The target was the NadR/Ttd14 AAA domain-containing protein from Bacteroidota.

Target sequence: MRKPIRIAITGPESTAKSTLARNLASYFDGTFYPEYAREYFLNHSTDYTYHDLEQIARKQIQQYQESELGEPELVFFDTWLIITKIWFQWAYQAEPDWLEKEIDNLPIDLYLLCLPDIPWEPDPLREHGGEERLQLFAAYKAELIKRELKFVEIGGLGEQRVQNAIQAVQALLSA

Starting minibinder: QEDLADQFIELFELYLFFAAKYRKSEDPNSPEAQKEFKETKKAFNAYMKYLLKKMKEEEEEQQ

Here is the predicted structure of the unmutated complex.
Amino acid sequence: MRKPIRIAITGPESTAKSTLARNLASYFDGTFYPEYAREYFLNHSTDYTYHDLEQIARKQIQQYQESELGEPELVFFDTWLIITKIWFQWAYQAEPDWLEKEIDNLPIDLYLLCLPDIPWEPDPLREHGGEERLQLFAAYKAELIKRELKFVEIGGLGEQRVQNAIQAVQALLSA
Amino acid sequence: QEDLADQFIELFELYLFFAAKYRKSEDPNSPEAQKEFKETKKAFNAYMKYLLKKMKEEEEEQQ
């Protein structure tokens, strides 16, 4: 039985992660799992508690487990447990006891780390949006480096960004 | 143009990062740091609540 190759698209929010993940899945005829946090907060009247993050992490694990049932060749996740773990630590300096074990037991073959080089549109929190995306990118990158996880930074705009990501996946498949 | 859900998640991410950053600053208990932290936290919370309300109102209007 062949194991699927699993790729996580990660990076700061508003770096077109979802669009990239969908385009990659279409190009490679792979399976795509969207970022559940978006669906979660849209469908739950909640104030972003520890329980909410716990539910998001559990769904991410469920998506991974579901991907094994179909035996797909390539699976693309819009974000992954590494980011959710970072959010736990930022919010609560704590996380569920099971989270680290699940990260170890559910490996990702390649992380695509999206650069915040897509233009950011200001909002009422203008002073905290533009520059902070660079700091968020650095924080996510530092975690991937710390864990010695395989990743490629994905930059560029529009079609070029998609082509850069395709090349990274093709390089993985050829290795 | 981001939709409301994307804006909410981005703001949520920034809020979490901001809180962590201030906990690790050089002098988080100084009067200046405390004022900045309180004002920024208040702005984040107010805007996140506003976005969540707008998201739910949009969902109801589509019914």

Every structure and binding effect here came from computation, not measurement.

## Round 1

We begin with the binder's first helix and E13->P and A20->S, joined by A43->V in the second. Binder E13 had hydrogen-bonded to target Y140 and the backbone of the target's own E13. A20 had touched target W90, and A43 had no lasting contact. Relative to the starting design, these mutations made a far poorer predicted binder. No reliable placement emerged, perhaps because proline disrupted the helix and removed those bonds.

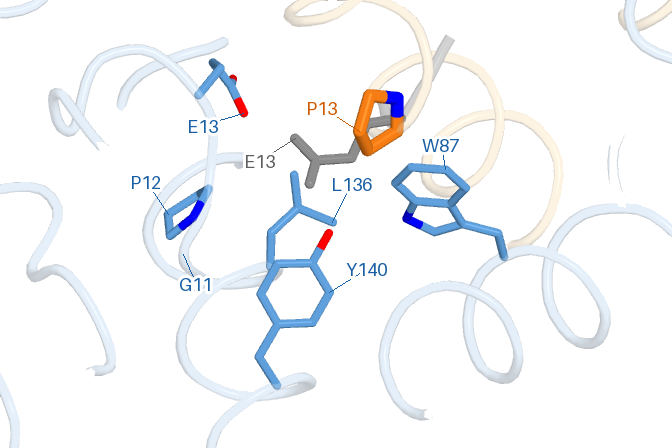
E13->P near target P12, E13 and Y140, with the old side chain gray, the new orange and target residues blue. Only one of the repeated predictions is pictured each time, with dashes for its possible hydrogen bonds; the discussion ignores those that don't recur across predictions.

## Round 2

N45->L replaced a second-helix asparagine that only grazed target Y48. The predicted effect on affinity was beneficial. Leucine settled against Y48, probably because its nonpolar side chain suited the aromatic ring better than an amide. This became the running best.

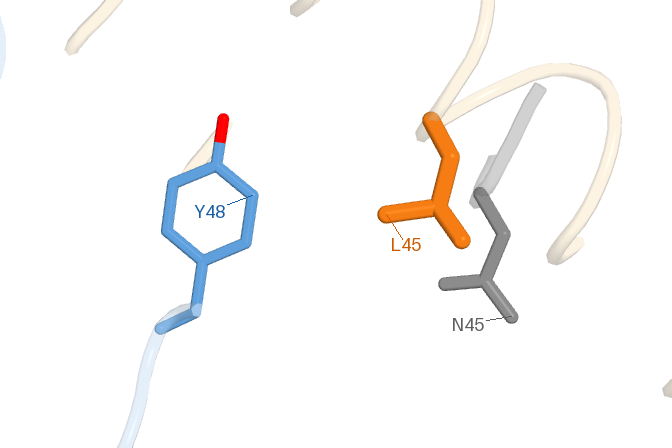
N45->L beside target Y48.

## Round 3

Next came I9->M, E10->I and A20->H. I9 had nestled among target E13, E35, A37, R38 and W87; E10 had bonded to target S14 and R126; A20 had touched target W90. Once these were in the sequence, predicted affinity was higher.

Methionine kept those neighbors except E35, and histidine stayed against W90. Isoleucine gave up the polar bonds but lay against target E13, S14, W120 and R126. Nonpolar packing may have outweighed the loss, though no single mutation could be credited. All three were carried forward.

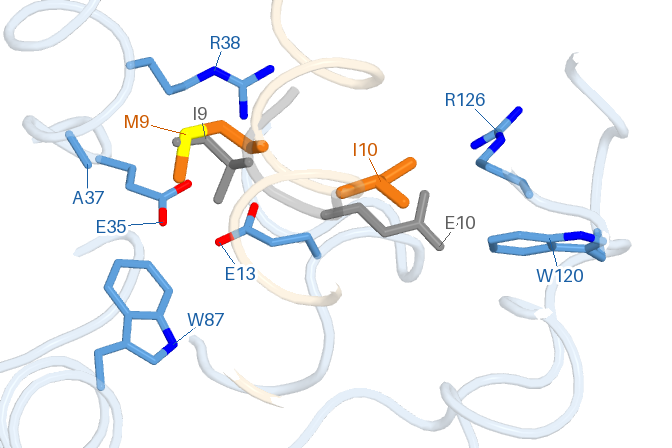
I9->M and E10->I among target E13, R38, W87, W120 and R126.

## Round 4

F17->E came with Y47->T. F17 had rested among target W90, E132, Q135 and L136, and Y47 against target P124 and L125. Relative to the running best, the pair made a much weaker predicted binder. Glutamate hydrogen-bonded to Q135 but lost W90 and L136 and brought negative charge close to E132, a likely penalty. Threonine scarcely reached L125.

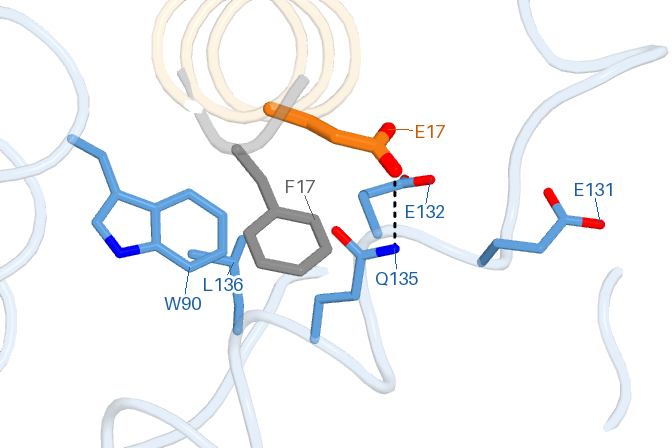
F17->E among target W90, E132, Q135 and L136.

## Round 5

L52->Q changed a second-helix leucine lying against target F41. Little effect on affinity was expected. Glutamine hydrogen-bonded to the backbone of target F41 and H44 and touched T46, apparently an even trade for the nonpolar contact. The running best kept leucine.

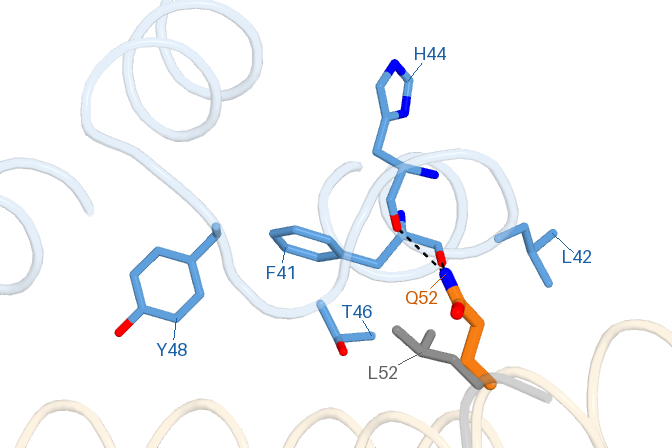
L52->Q near target F41, H44 and T46.

## Round 6

D6->Y and E59->Y altered an aspartate salt-bridged to target R38 and a glutamate that brushed target L42. With both in place, predicted affinity was far lower. The binder shifted, leaving Y6 without a regular partner and Y59 against target L115. Losing the salt bridge may have loosened its original placement.

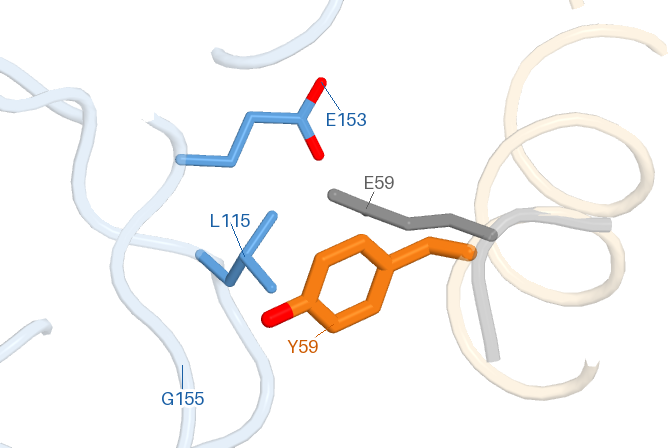
E59->Y near target L115, E153 and G155, with the old binder overlaid on the new pose.

## Round 7

A5->P replaced an alanine in faint contact with target R38. Relative to the running best, it made an essentially equivalent binder in the model. Proline leaned against R38 and was probably tolerated because a helix's first turn needs fewer backbone hydrogen-bond donors. It was not kept.

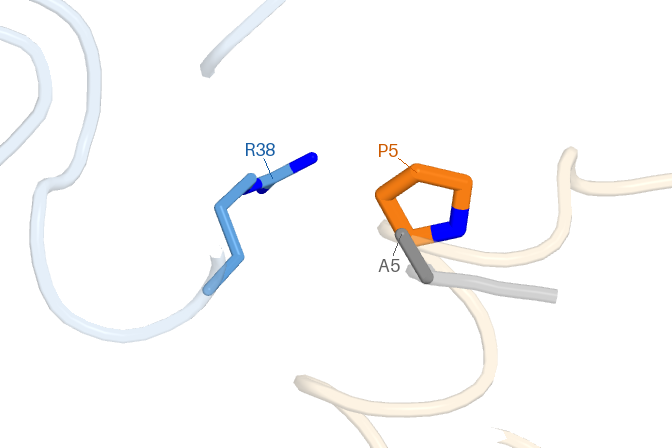
A5->P beside target R38.

## Round 8

A5->E and L52->V revisited the alanine near target R38 and the leucine against target F41. The expected effect on affinity was negligible. Glutamate hardly reached R38, and valine only skimmed target F41 and L42. Both positions seemed forgiving, and neither mutation was retained.

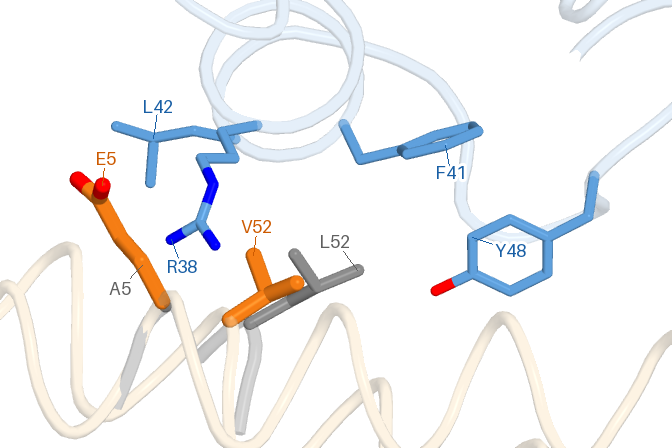
L52->V and A5->E near target R38, F41 and L42.

## Round 9

This round combined E2->I, L16->Q and M48->R. E2 had formed a salt bridge with target R22, L16 had touched target W87 and W90, and M48 had lain against target Y48. Once these went in, computed affinity was much lower.

Isoleucine lost the bridge, and glutamine kept only W87. Arginine gained a salt bridge to target D47 and a hydrogen bond to the T46 backbone. Those gains apparently could not offset the losses, which included binder L45's contact with Y48.

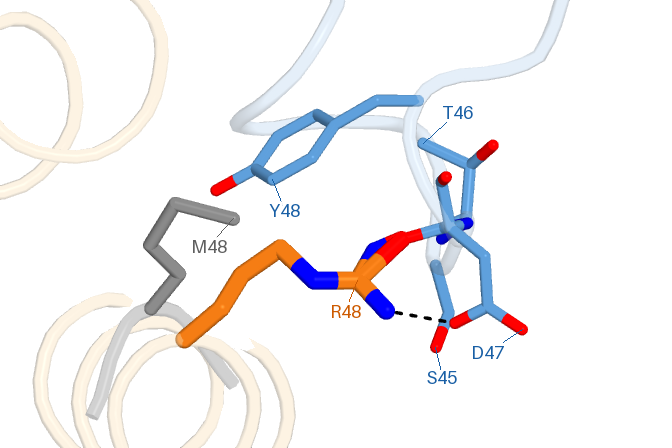
M48->R near target T46, D47 and Y48.

## Round 10

L14->P and F17->W changed neighbors on the first helix. Both old residues had touched target E132, with F17 also reaching W90, Q135 and L136. Against the running best, the pair made a far poorer predicted binder. The model could not place it with confidence. A mid-helix proline was a plausible cause, so tryptophan could not be judged separately.

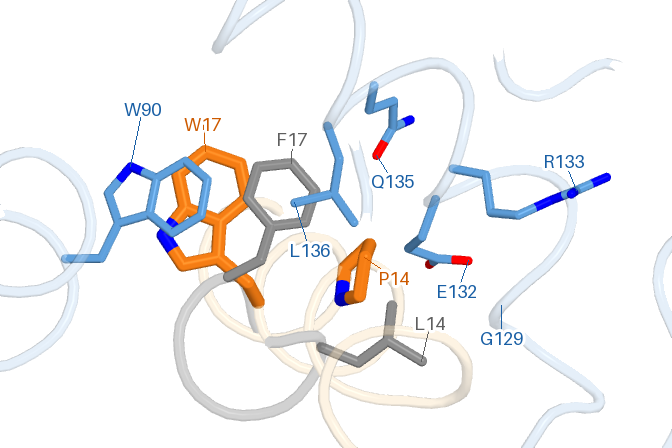
F17->W and L14->P near target W90, E132 and L136, with the variant overlaid on the earlier design's pose.

## Round 11

Y47->G and M55->L altered second-helix residues touching target P124 and L125, and target L42, respectively. No appreciable effect on affinity was expected. Glycine lost its hold on the loop, and leucine just brushed L42. These contacts seemed dispensable, which pointed toward F17->E as the main problem in round 4. The running best stood.

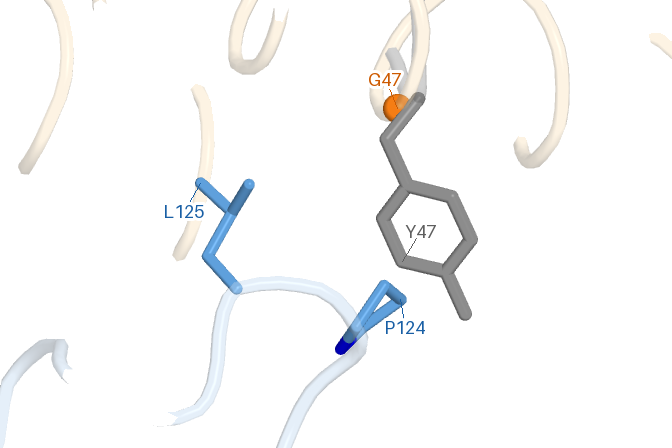
Y47->G near target P124 and L125.

## Round 12

L11->Q and A19->V changed the margins of the first helix, where L11 had grazed target L125 and R126, and A19 had grazed target W90. Once both were present, predicted affinity was higher. Glutamine only brushed R126, and valine W90 and A91. Elsewhere, binder F12 regained target L53, while binder K21 lost a hydrogen bond to target Q135. The contacts did not clearly explain the gain. Both mutations joined the running best.

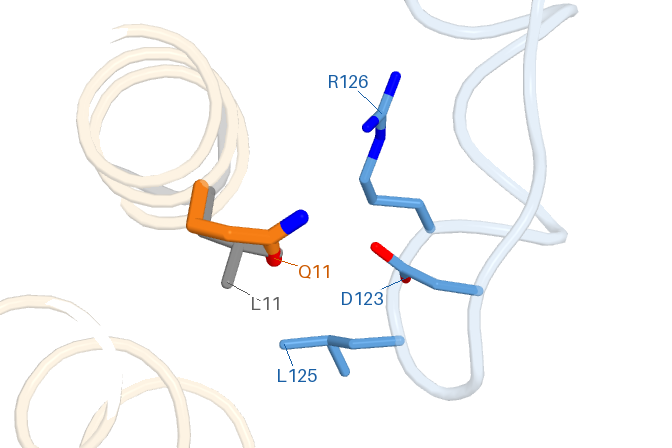
L11->Q near target D123, L125 and R126.

## Round 13

F17->Y accompanied L52->Q. F17 had sat among target W90, E132, Q135 and L136, and L52 against target F41. Relative to the running best, this made a comparable predicted binder. Tyrosine kept the ring's contacts and hydrogen-bonded to Q135, while glutamine again bonded to the target backbone. Preserving the ring probably made the exchange tolerable. Neither mutation was carried forward.

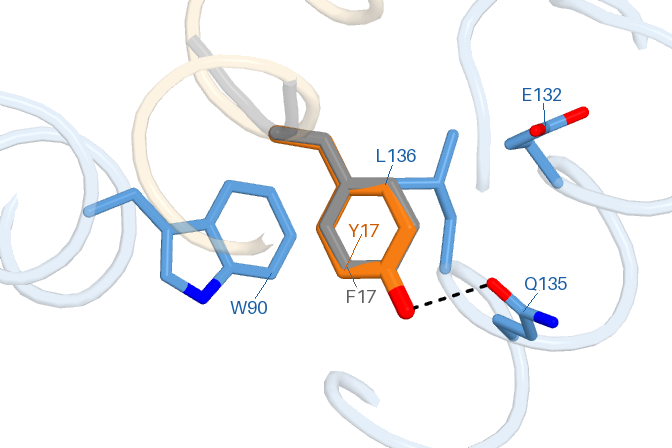
F17->Y among target W90, E132, Q135 and L136.

## Round 14

Then came L14->K, F17->V and R23->E. L14 had touched target G129 and E132, F17 had occupied its site by target W90, and R23 had hydrogen-bonded to the backbone of target W90 and A91. The predicted effect on affinity was detrimental. Lysine touched E132 without forming a salt bridge, valine lost target Q135, and glutamate lost the backbone bonds. Unlike arginine, a carboxylate cannot donate hydrogen bonds to carbonyls, which probably contributed.

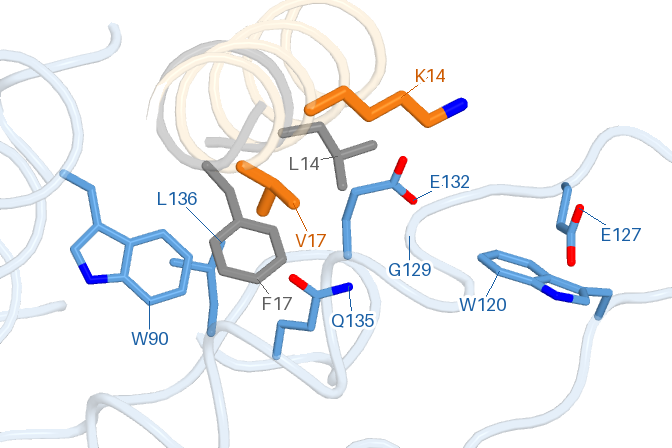
F17->V and L14->K near target W90, G129, E132 and Q135.

## Round 15

E13->I and L45->P replaced the glutamate bonded to target Y140 and the target E13 backbone, and the leucine against target Y48. With these in the sequence, modelled affinity was far lower. Isoleucine touched target W87 and L136 but could not make those bonds, and proline lost Y48. Both the missing bonds and a disturbed second helix could have mattered.

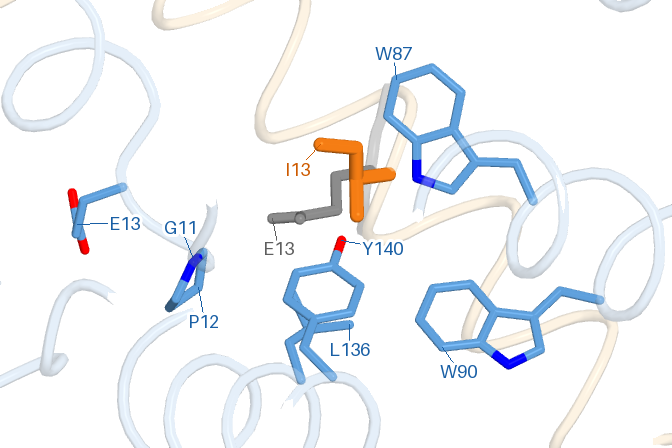
E13->I among target E13, W87, L136 and Y140.

## Round 16

Q11->P and K21->Y changed a glutamine that skimmed target R126 and a lysine salt-bridged to target E132. Compared with the running best, they made a much poorer predicted binder. No dependable arrangement was found. Proline may again have distorted the first helix, while tyrosine removed a complementary charge.

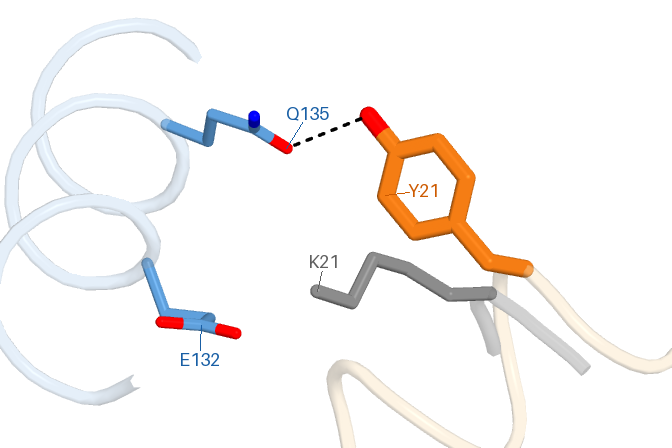
K21->Y near target E132 and Q135.

## Round 17

L16->K and M55->E replaced nonpolar residues touching target W87 and L42, respectively. The predicted effect on affinity was strongly detrimental. The binder moved: lysine lay against target Y48 and W87, and E55 formed a salt bridge with target R38 while binder D6 lost its own. Burying a charge among aromatic rings may have prompted the shift.

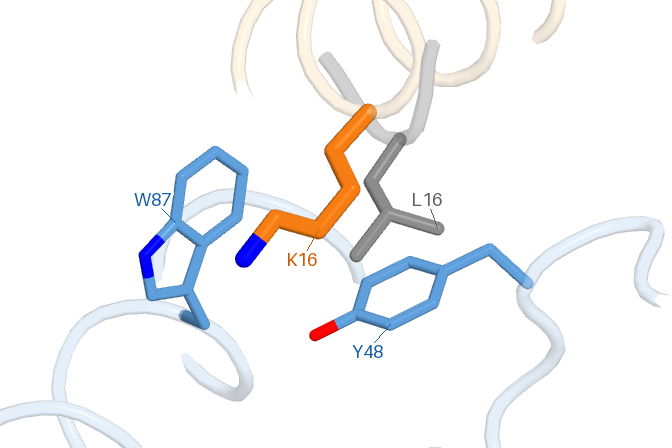
L16->K near target Y48 and W87, with the old binder overlaid on the new pose.

## Round 18

M9->K, E13->Y and L16->V changed one face of the first helix. M9 had touched target E13, A37, R38 and W87; binder E13 had held its hydrogen bonds; L16 had touched W87. Once all three were in, predicted affinity was much lower. The binder's position was too uncertain to read contacts. A charge near R38 and a bulky ring replacing glutamate were both plausible causes.

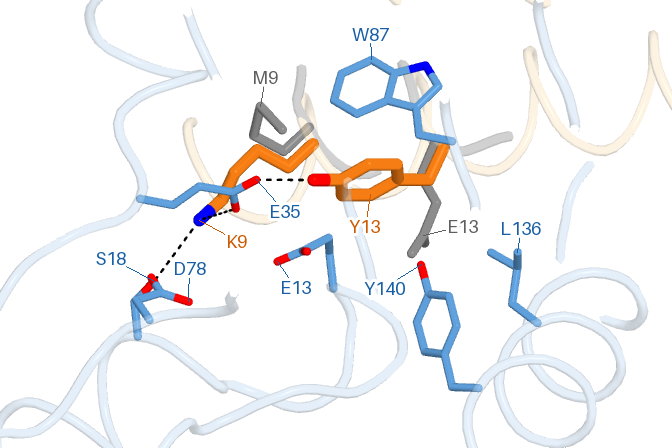
E13->Y and M9->K near target E13, E35, W87 and Y140.

## Round 19

E13->K alone reversed the charge of the glutamate bonded to target Y140 and the target E13 backbone, close to that residue's acidic side chain. Relative to the running best, it made a poorer predicted binder. Lysine gained a salt bridge to target E35, but lost both hydrogen bonds and approached the positive target K17. This suggested that glutamate's bonds were worth its acidic neighbor.

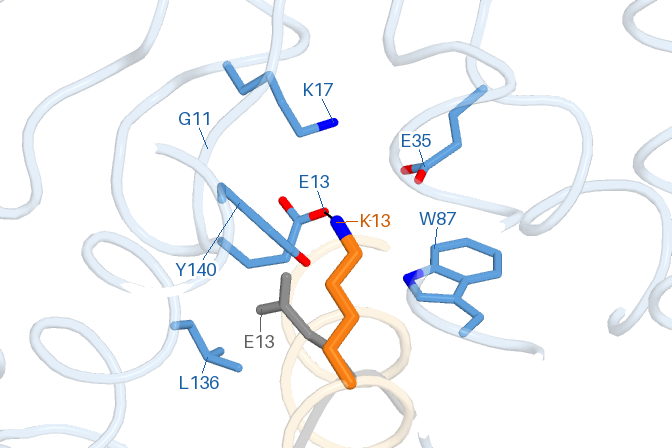
E13->K among target E13, K17, E35 and Y140.

## What the target wanted

The overall best came from round 12 and carried I9->M, E10->I, L11->Q, A19->V, A20->H and N45->L. It was predicted to bind far better than the start, with a confidently modelled interface.

Final sequence: QEDLADQFMIQFELYLFFVHKYRKSEDPNSPEAQKEFKETKKAFLAYMKYLLKKMKEEEEEQQ

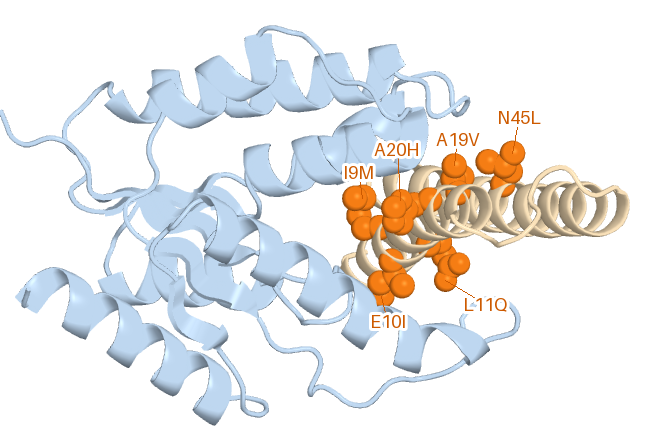
The final complex, with the target pale blue, the binder pale orange and side chains differing from the start as orange spheres.

The predictions favored an intact first helix with a largely nonpolar face. Binder F8 and F12 met target F41 and Y48, M9 and L16 met target W87, and I10 reached target W120. Position 17 suited phenylalanine or tyrosine against target W90 and L136. On the second helix, leucine at 45 helped by meeting target Y48, while 47 and 52 tolerated change.

Among polar residues, the predictions most clearly favored glutamate at binder position 13, bonded to target Y140 and the target E13 backbone. They also supported keeping binder D6 opposite target R38, K21 opposite target E132, and R23 by the backbone of target W90 and A91, though these were only changed in combination.

The patterns to avoid, mostly inferred from combined mutations, were proline within either helix beyond the first turn, polar or charged residues at 16, and an acid at 17. A new salt bridge did not by itself improve predicted binding when existing packing or hydrogen bonds were lost.